# Substitutions in a minibinder against a Parcubacteria amidase

The target was an N-acetylmuramoyl-L-alanine amidase from the Parcubacteria group, possibly a single domain of the protein.

Target sequence: MEILKKEMVEFIIIHHSNRTFDCPLFIKLRHKFIRRWSDTGYHFIIGNKVMIKNGKVYKARPTDYVGAHSYGYNKKSLGICLIGNFDCCTPTFKQYRSLIRLIKFLKEEYKISSENVLGHNETSGCEKTCPGNLVPMERIRKLI

Starting binder, 74 residues in three helices: MSEDEKELKQEFKKARKELRKVMERVVDDPEFARELEELQEELNENLKDQDPKIAKIIRDGFMEIIEEYKKLKQ

Backbone model:
């Protein structure tokens, strides 16, 4: 895996798994063993109470390595995945709280401005709805 | 046993422990059943070209999860 140096990190990119019934193991199965990536593509995963604990933050790919989650942004970003389909519903309160706390920590650790905390669909050239139309990215940026 | 094999077995052990805590809440949801079936089909298709030792670990670990699901669903 390619090394991600702390000074290279300019963005935090927010994703959803686009599946209500999901867990870190299933994501790893799809990424590492089906798609044959070197590891789970996201750096962090936040549970939604369905299969795993509500709002629990899981460390996935180590932050020392370049992720596989956002074309054109992998070498300059950290990836956070909310488990769920947020075109259909909103994140749980505990997911939202854990996300805000994690982003605040990462912003300070990596010196990232609030403007550079993006939904996947806010990155250049992305034609997807990820992290879901119901994820309030503008409100999130105001709270971090 | 290789480091990949050890890591994978550890991951399944952790996943099974977590799944037991929540399985009763999701066992009767038809959307969960559909997504689990989809994952099973994806694994069956993609494990054909995988290292046989790794494929066996994934298949066996996933089957343990499936058997626990079936036990609760009856």
């Amino acid at each position: 895996m390619e090394i991600l140096k702390k000074e290279m990190v300019e963005f935090i990119i927010i994703h959803h798994s686009n599946r209500t019934f999901d867990c870190p193991l299933f994501i790893k199965l799809r990424h590492k063993f089906i798609r044959r990536w070197s590891d789970t593509g996201y750096h962090f995963i936040i549970g939604n109470k369905v299969m795993i604990k509500n709002g629990k933050v899981y460390k996935a790919r180590p932050t020392d390595y370049v992720g596989a989650h956002s074309y054109g942004y992998n070498k300059k970003s950290l990836g956070i995945c909310l488990i769920g389909n947020f075109d259909c519903c909103t994140p749980t309160f505990k997911q939202y709280r854990s996300l805000i706390r994690l982003i605040k920590f990462l912003k300070e650790e990596y010196k990232i401005s609030s403007e550079n905390v993006l939904g996947h669909n806010e990155t250049s050239g992305c034609e997807k709805t990820c992290p879901g139309n119901l994820v309030p990215m503008e409100r999130i940026r105001k709270l971090i | 046993m290789s480091e990949d094999e050890k890591e994978l077995k550890q991951e399944f052990k952790k996943a099974r422990k977590e799944l037991r805590k929540v399985m009763e809440r999701v066992v009767d949801d038809p959307e969960f059943a559909r997504e689990l079936e989809e994952l099973q089909e994806e694994l069956n298709e993609n494990l054909k070209d995988q290292d046989p030792k790794i494929a066996k670990i994934i298949r066996d670990g996933f089957m343990e999860i499936i058997e626990e699901y079936k036990k609760l669903k009856q």

The site centered on a helical stretch of the target bearing L25, F26, L29, F33 and I34, along with the basic K28, R30 and K32. Around it lay the loop residues R19, F21, R36 and K49 through K53, and the strand residues K56 and Y58.

All structures and binding outcomes here came from computation, and none was measured. Each mutant was built on and compared with the reference, the best design at that point.

## F32I

Binder F32, in helix 2, lay against target F21 and M51. With isoleucine there, predicted affinity fell. No reliable pose emerged, but the smaller, branched side chain probably could not span both residues as the ring had.

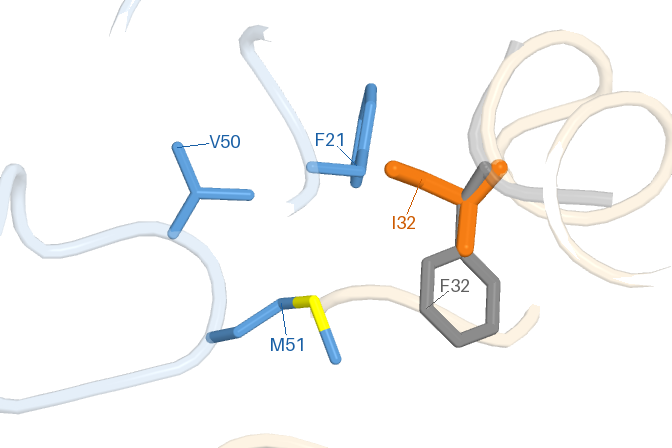
F32I overlaid on the earlier pose near target F21, V50 and M51, with the old side chain gray, the new one orange and target residues blue. Throughout, dashed lines are the polar contacts of just the one model drawn; some don't hold up in repeat predictions, and the text doesn't count them.

## L8Q

In helix 1, binder L8 rested on target F33. The glutamine mutant was a poorer predicted binder and could not be placed with confidence. A polar amide was presumably a weak replacement for leucine against an aromatic ring.

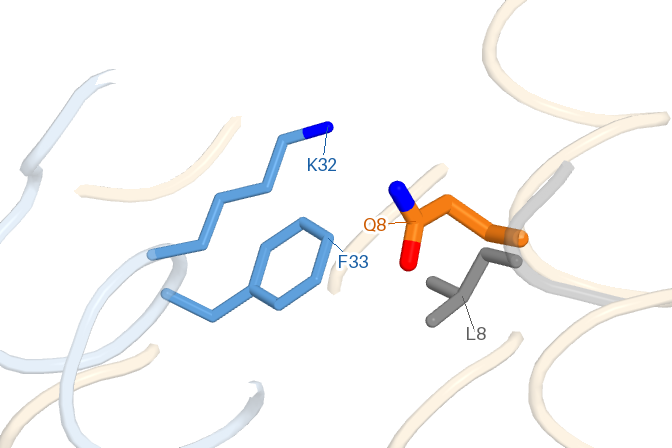
L8Q overlaid on the earlier pose beside target K32 and F33.

## E7V/E31K

Binder E7, in helix 1, formed a salt bridge with target K28, while E31, in helix 2, leaned on target F21. Predicted binding was weaker for the pair, and the pose was uncertain. Losing two acids and adding a lysine may have suited this basic site badly, though neither substitution was tested alone.

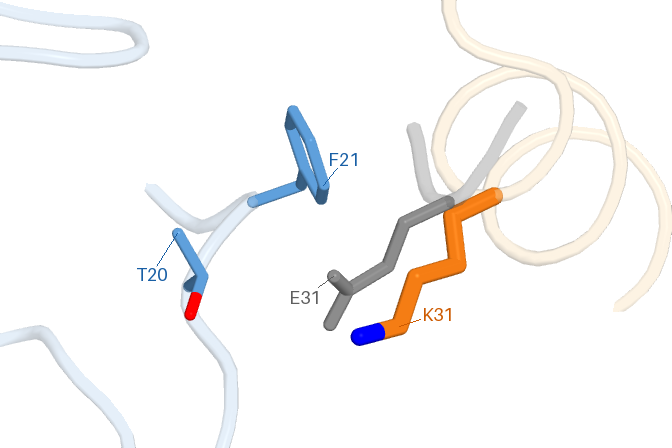
E31K with target T20 and F21.

## E11Q/L19E

Both positions lay in helix 1, where binder E11 paired with target K28 and L19 touched target M51. Together the substitutions were computed to be unfavorable, leaving no dependable pose. One neutralized a salt-bridge partner and the other put a charge at a nonpolar contact, so either could have been responsible.

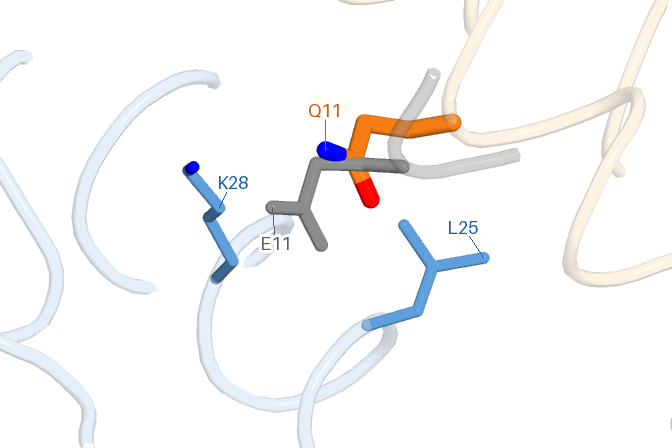
E11Q with target L25 and K28.

## D4S

Binder D4, near the start of helix 1, only grazed target K32. Serine was predicted to impair binding, and the complex was no longer modelled confidently. So faint a contact explained little, although an acid may have helped by attracting the lysine from a distance.

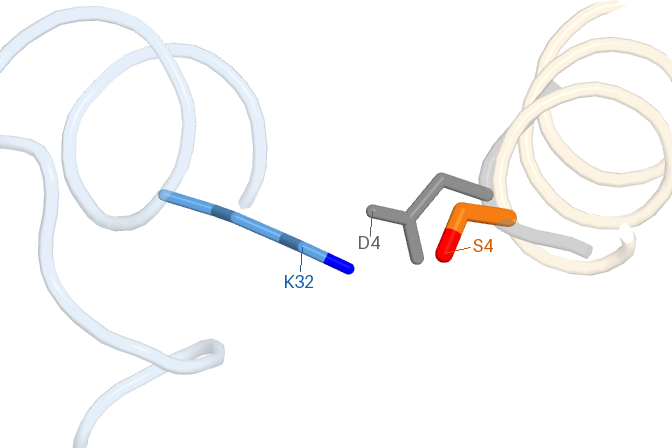
D4S overlaid on the earlier pose near target K32.

## I58Y

From helix 3, binder I58 reached target L29 and F33. Predicted affinity dropped with tyrosine. The mutant's placement was unresolved, but a larger ring with a hydroxyl may have crowded this hydrophobic patch.

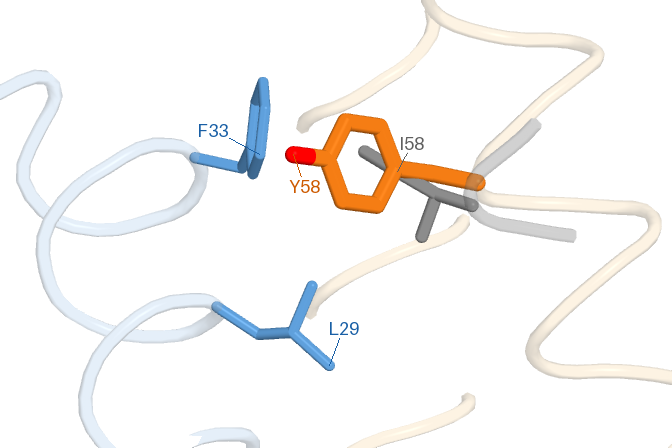
I58Y with target L29 and F33.

## Q50T

Binder Q50, in the loop between helices 2 and 3, brushed target F33 and R36. Threonine made predicted binding much stronger, and the mutant became the reference. T50 formed a hydrogen bond with target R36, perhaps because a short side chain held its polar group in place more readily than flexible glutamine. The gain came despite the loss of a salt bridge between binder E18 and target K56.

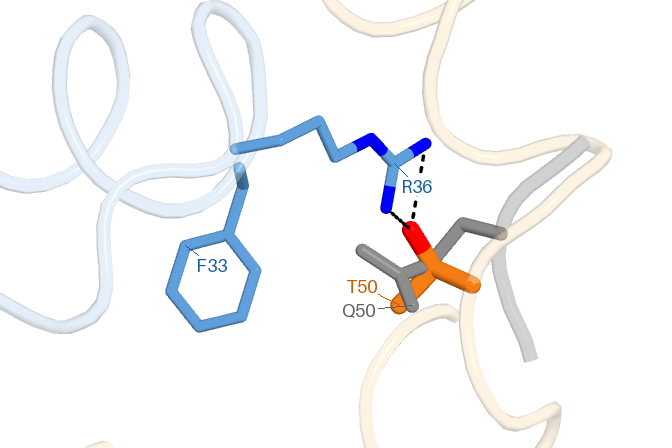
Q50T with target F33 and R36.

## K14Y/N46Q

Binder K14, in helix 1, had no consistent partner on the target. N46, in helix 2, touched target I34 and made a backbone hydrogen bond with target R36. The double mutant was a far poorer predicted binder, with no trustworthy pose. Lengthening residue 46 might have disturbed the fit near target R36, but its effect could not be separated from the tyrosine's.

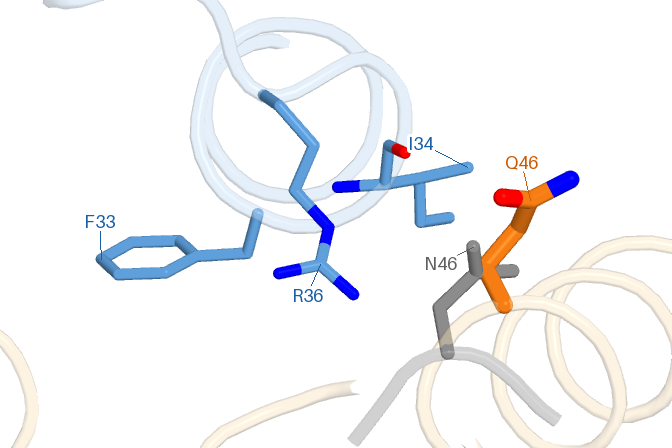
N46Q with target F33, I34 and R36.

## L36P

Binder L36 sat within helix 2, against target F26. Predicted affinity fell sharply with proline, and no convincing complex was found. Proline cannot donate a backbone hydrogen bond, so it likely distorted a helix that carried much of the interface, besides removing the leucine contact.

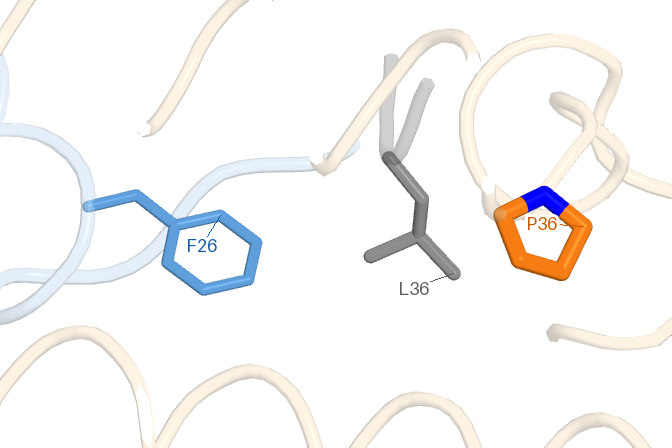
L36P overlaid on the earlier pose beside target F26.

## V22A

In the reference, binder V22 of helix 1 contacted target M51. Alanine was predicted to improve binding greatly and was carried forward alongside T50. A22 still touched target M51, while binder E18 gained packing against target I52 and Y58, and binder V26 against target V50. The smaller side chain may have let helix 1 settle closer, and alanine also favors a helix more than valine does.

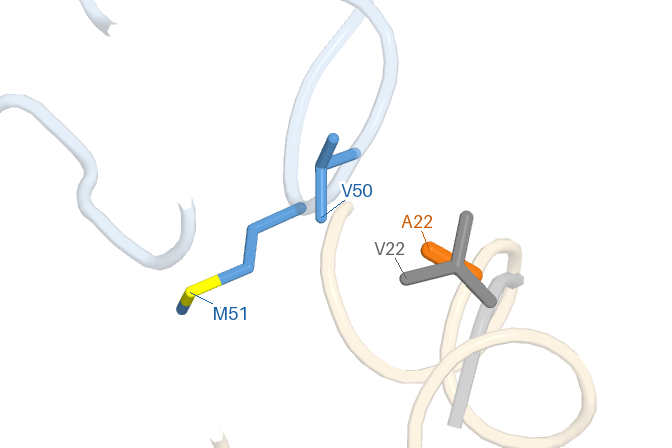
V22A with target V50 and M51.

## F12L/L39F

Binder F12, in helix 1, covered target L25 and L29, and L39, in helix 2, met target F26. Predicted binding was much weaker after this exchange, and the pose became unreliable. A gap at position 12 or crowding at 39 could each have accounted for it, suggesting that shape mattered beyond overall hydrophobicity.

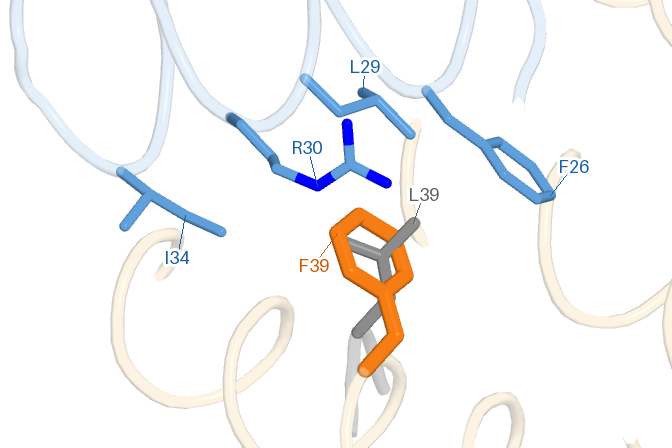
L39F overlaid on the earlier pose among target F26, L29, R30 and I34.

## L43V

Binder L43, in helix 2, nestled against target L29 and I34. Valine was computed to be strongly unfavorable. Without a credible pose the cause remained an inference: valine was probably too short to reach both residues, and less suited to the helix.

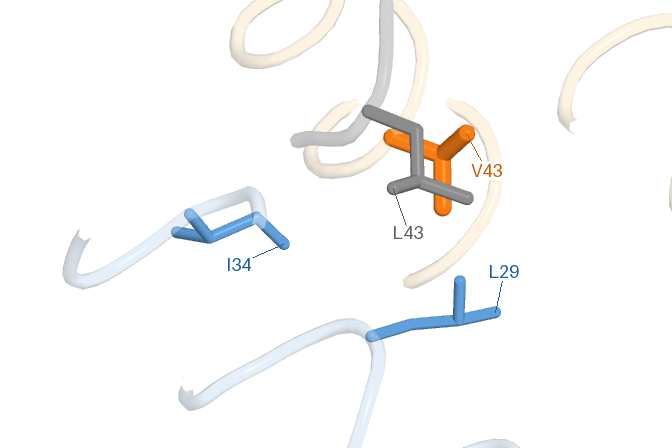
L43V overlaid on the earlier pose near target L29 and I34.

## D4E/V26I

At the two ends of helix 1, binder D4 by now had no stable target contact, and V26 touched target F21 and V50. Predicted affinity rose, and both substitutions entered the reference. E4 formed a salt bridge with target K32, while I26 kept the contact with target F21 but not V50. A longer acid reaching the lysine would fit the earlier result with serine, although the isoleucine may have contributed too.

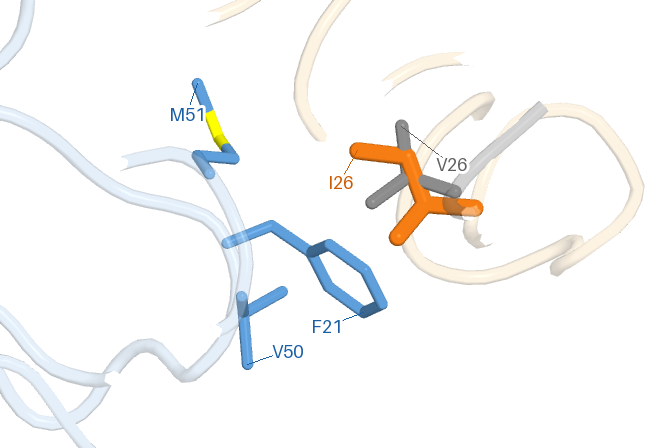
V26I with target F21, V50 and M51.

## L19A

Binder L19, in helix 1, bore on target M51. Alanine lowered predicted affinity steeply. A19 hardly reached the methionine, and binder E18 lost its contacts with target Y58 and its salt bridge to target K56, which had re-formed in the reference. New packing of binder L39 on target R30 and binder T50 on target F33 did not compensate. Leucine's bulk seemed to anchor this part of the helix, consistent with the E11Q/L19E result.

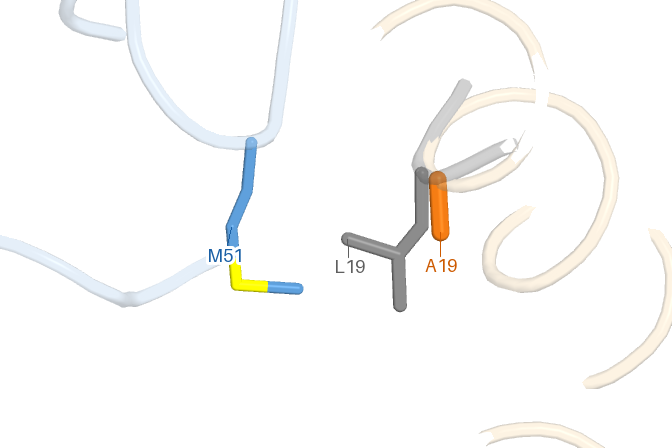
L19A with target M51.

## I26L/E35A

Binder I26, in helix 1, touched target F21. E35, in helix 2, lay against target F21 and R19 and formed a salt bridge with the arginine. The combination was predicted to impair binding severely. L26 contacted target F21 and V50, whereas A35 lost target R19 and only skimmed F21. That made the missing glutamate the likelier cause, though no mutant isolated it.

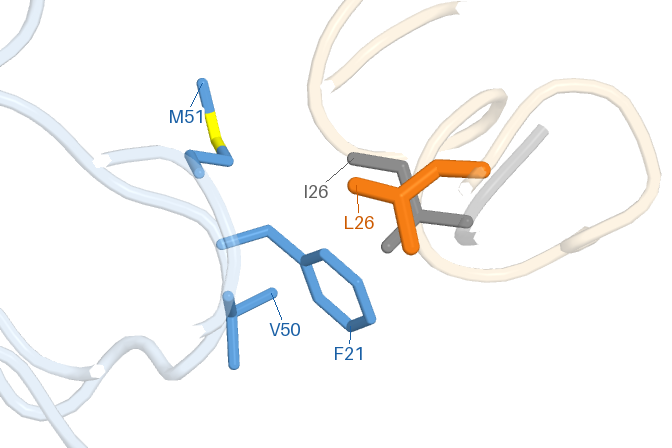
I26L with target F21, V50 and M51.

## E11D

Binder E11, in helix 1, both packed against target K28 and formed a salt bridge with it. With aspartate, predicted binding was essentially unchanged, and the reference kept E11. D11 preserved the salt bridge without the packing, so charge appeared to matter more than length here.

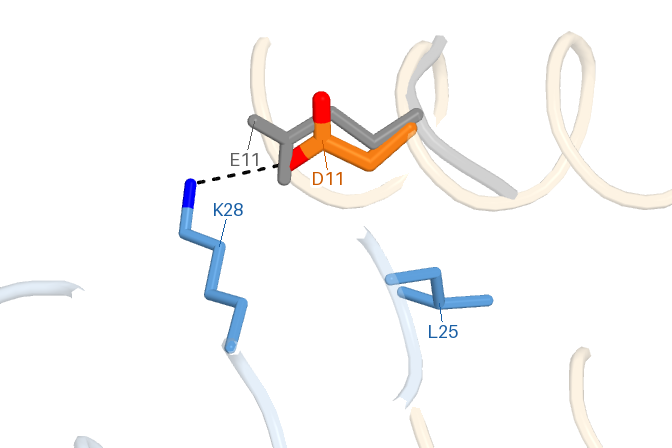
E11D with target L25 and K28.

## The resulting design

The best design carried D4E/V22A/V26I/Q50T. It was a far better predicted binder than the start, with a confidently modelled interface.

Final sequence: MSEEEKELKQEFKKARKELRKAMERIVDDPEFARELEELQEELNENLKDTDPKIAKIIRDGFMEIIEEYKKLKQ

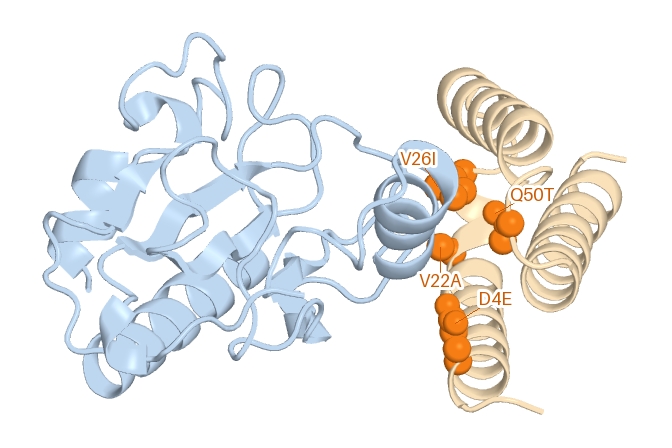
The whole final complex, with the target pale blue, the binder pale orange and the side chains that differ from the start as orange spheres.

## What the target asks of a binder

The predictions favored closely fitted hydrophobic side chains at the center. These were binder L8 on target F33, L19 on target M51, F32 on target F21 and M51, L43 on target L29 and I34, and I58 on target L29 and F33. Binder F12 on target L25 and L29, and L36 and L39 on target F26, completed this surface, though the evidence for them came from a double mutant and a proline. Binder position 22, beside target M51, did better with small alanine than with valine.

Around the edge, the predictions favored acids facing the target's basic residues: binder E4 for target K32, E18 for target K56, E35 for target R19, and either glutamate or aspartate at binder position 11 for target K28. Much of that support was indirect or came from paired substitutions. Threonine at binder position 50, hydrogen bonded to target R36, had direct support from a single substitution.

The changes to avoid, by these predictions, were shrinking binder residues 19, 32 or 43, making residue 8 polar, enlarging residue 58 to tyrosine, placing proline within helix 2, and stripping acids from the rim of the interface.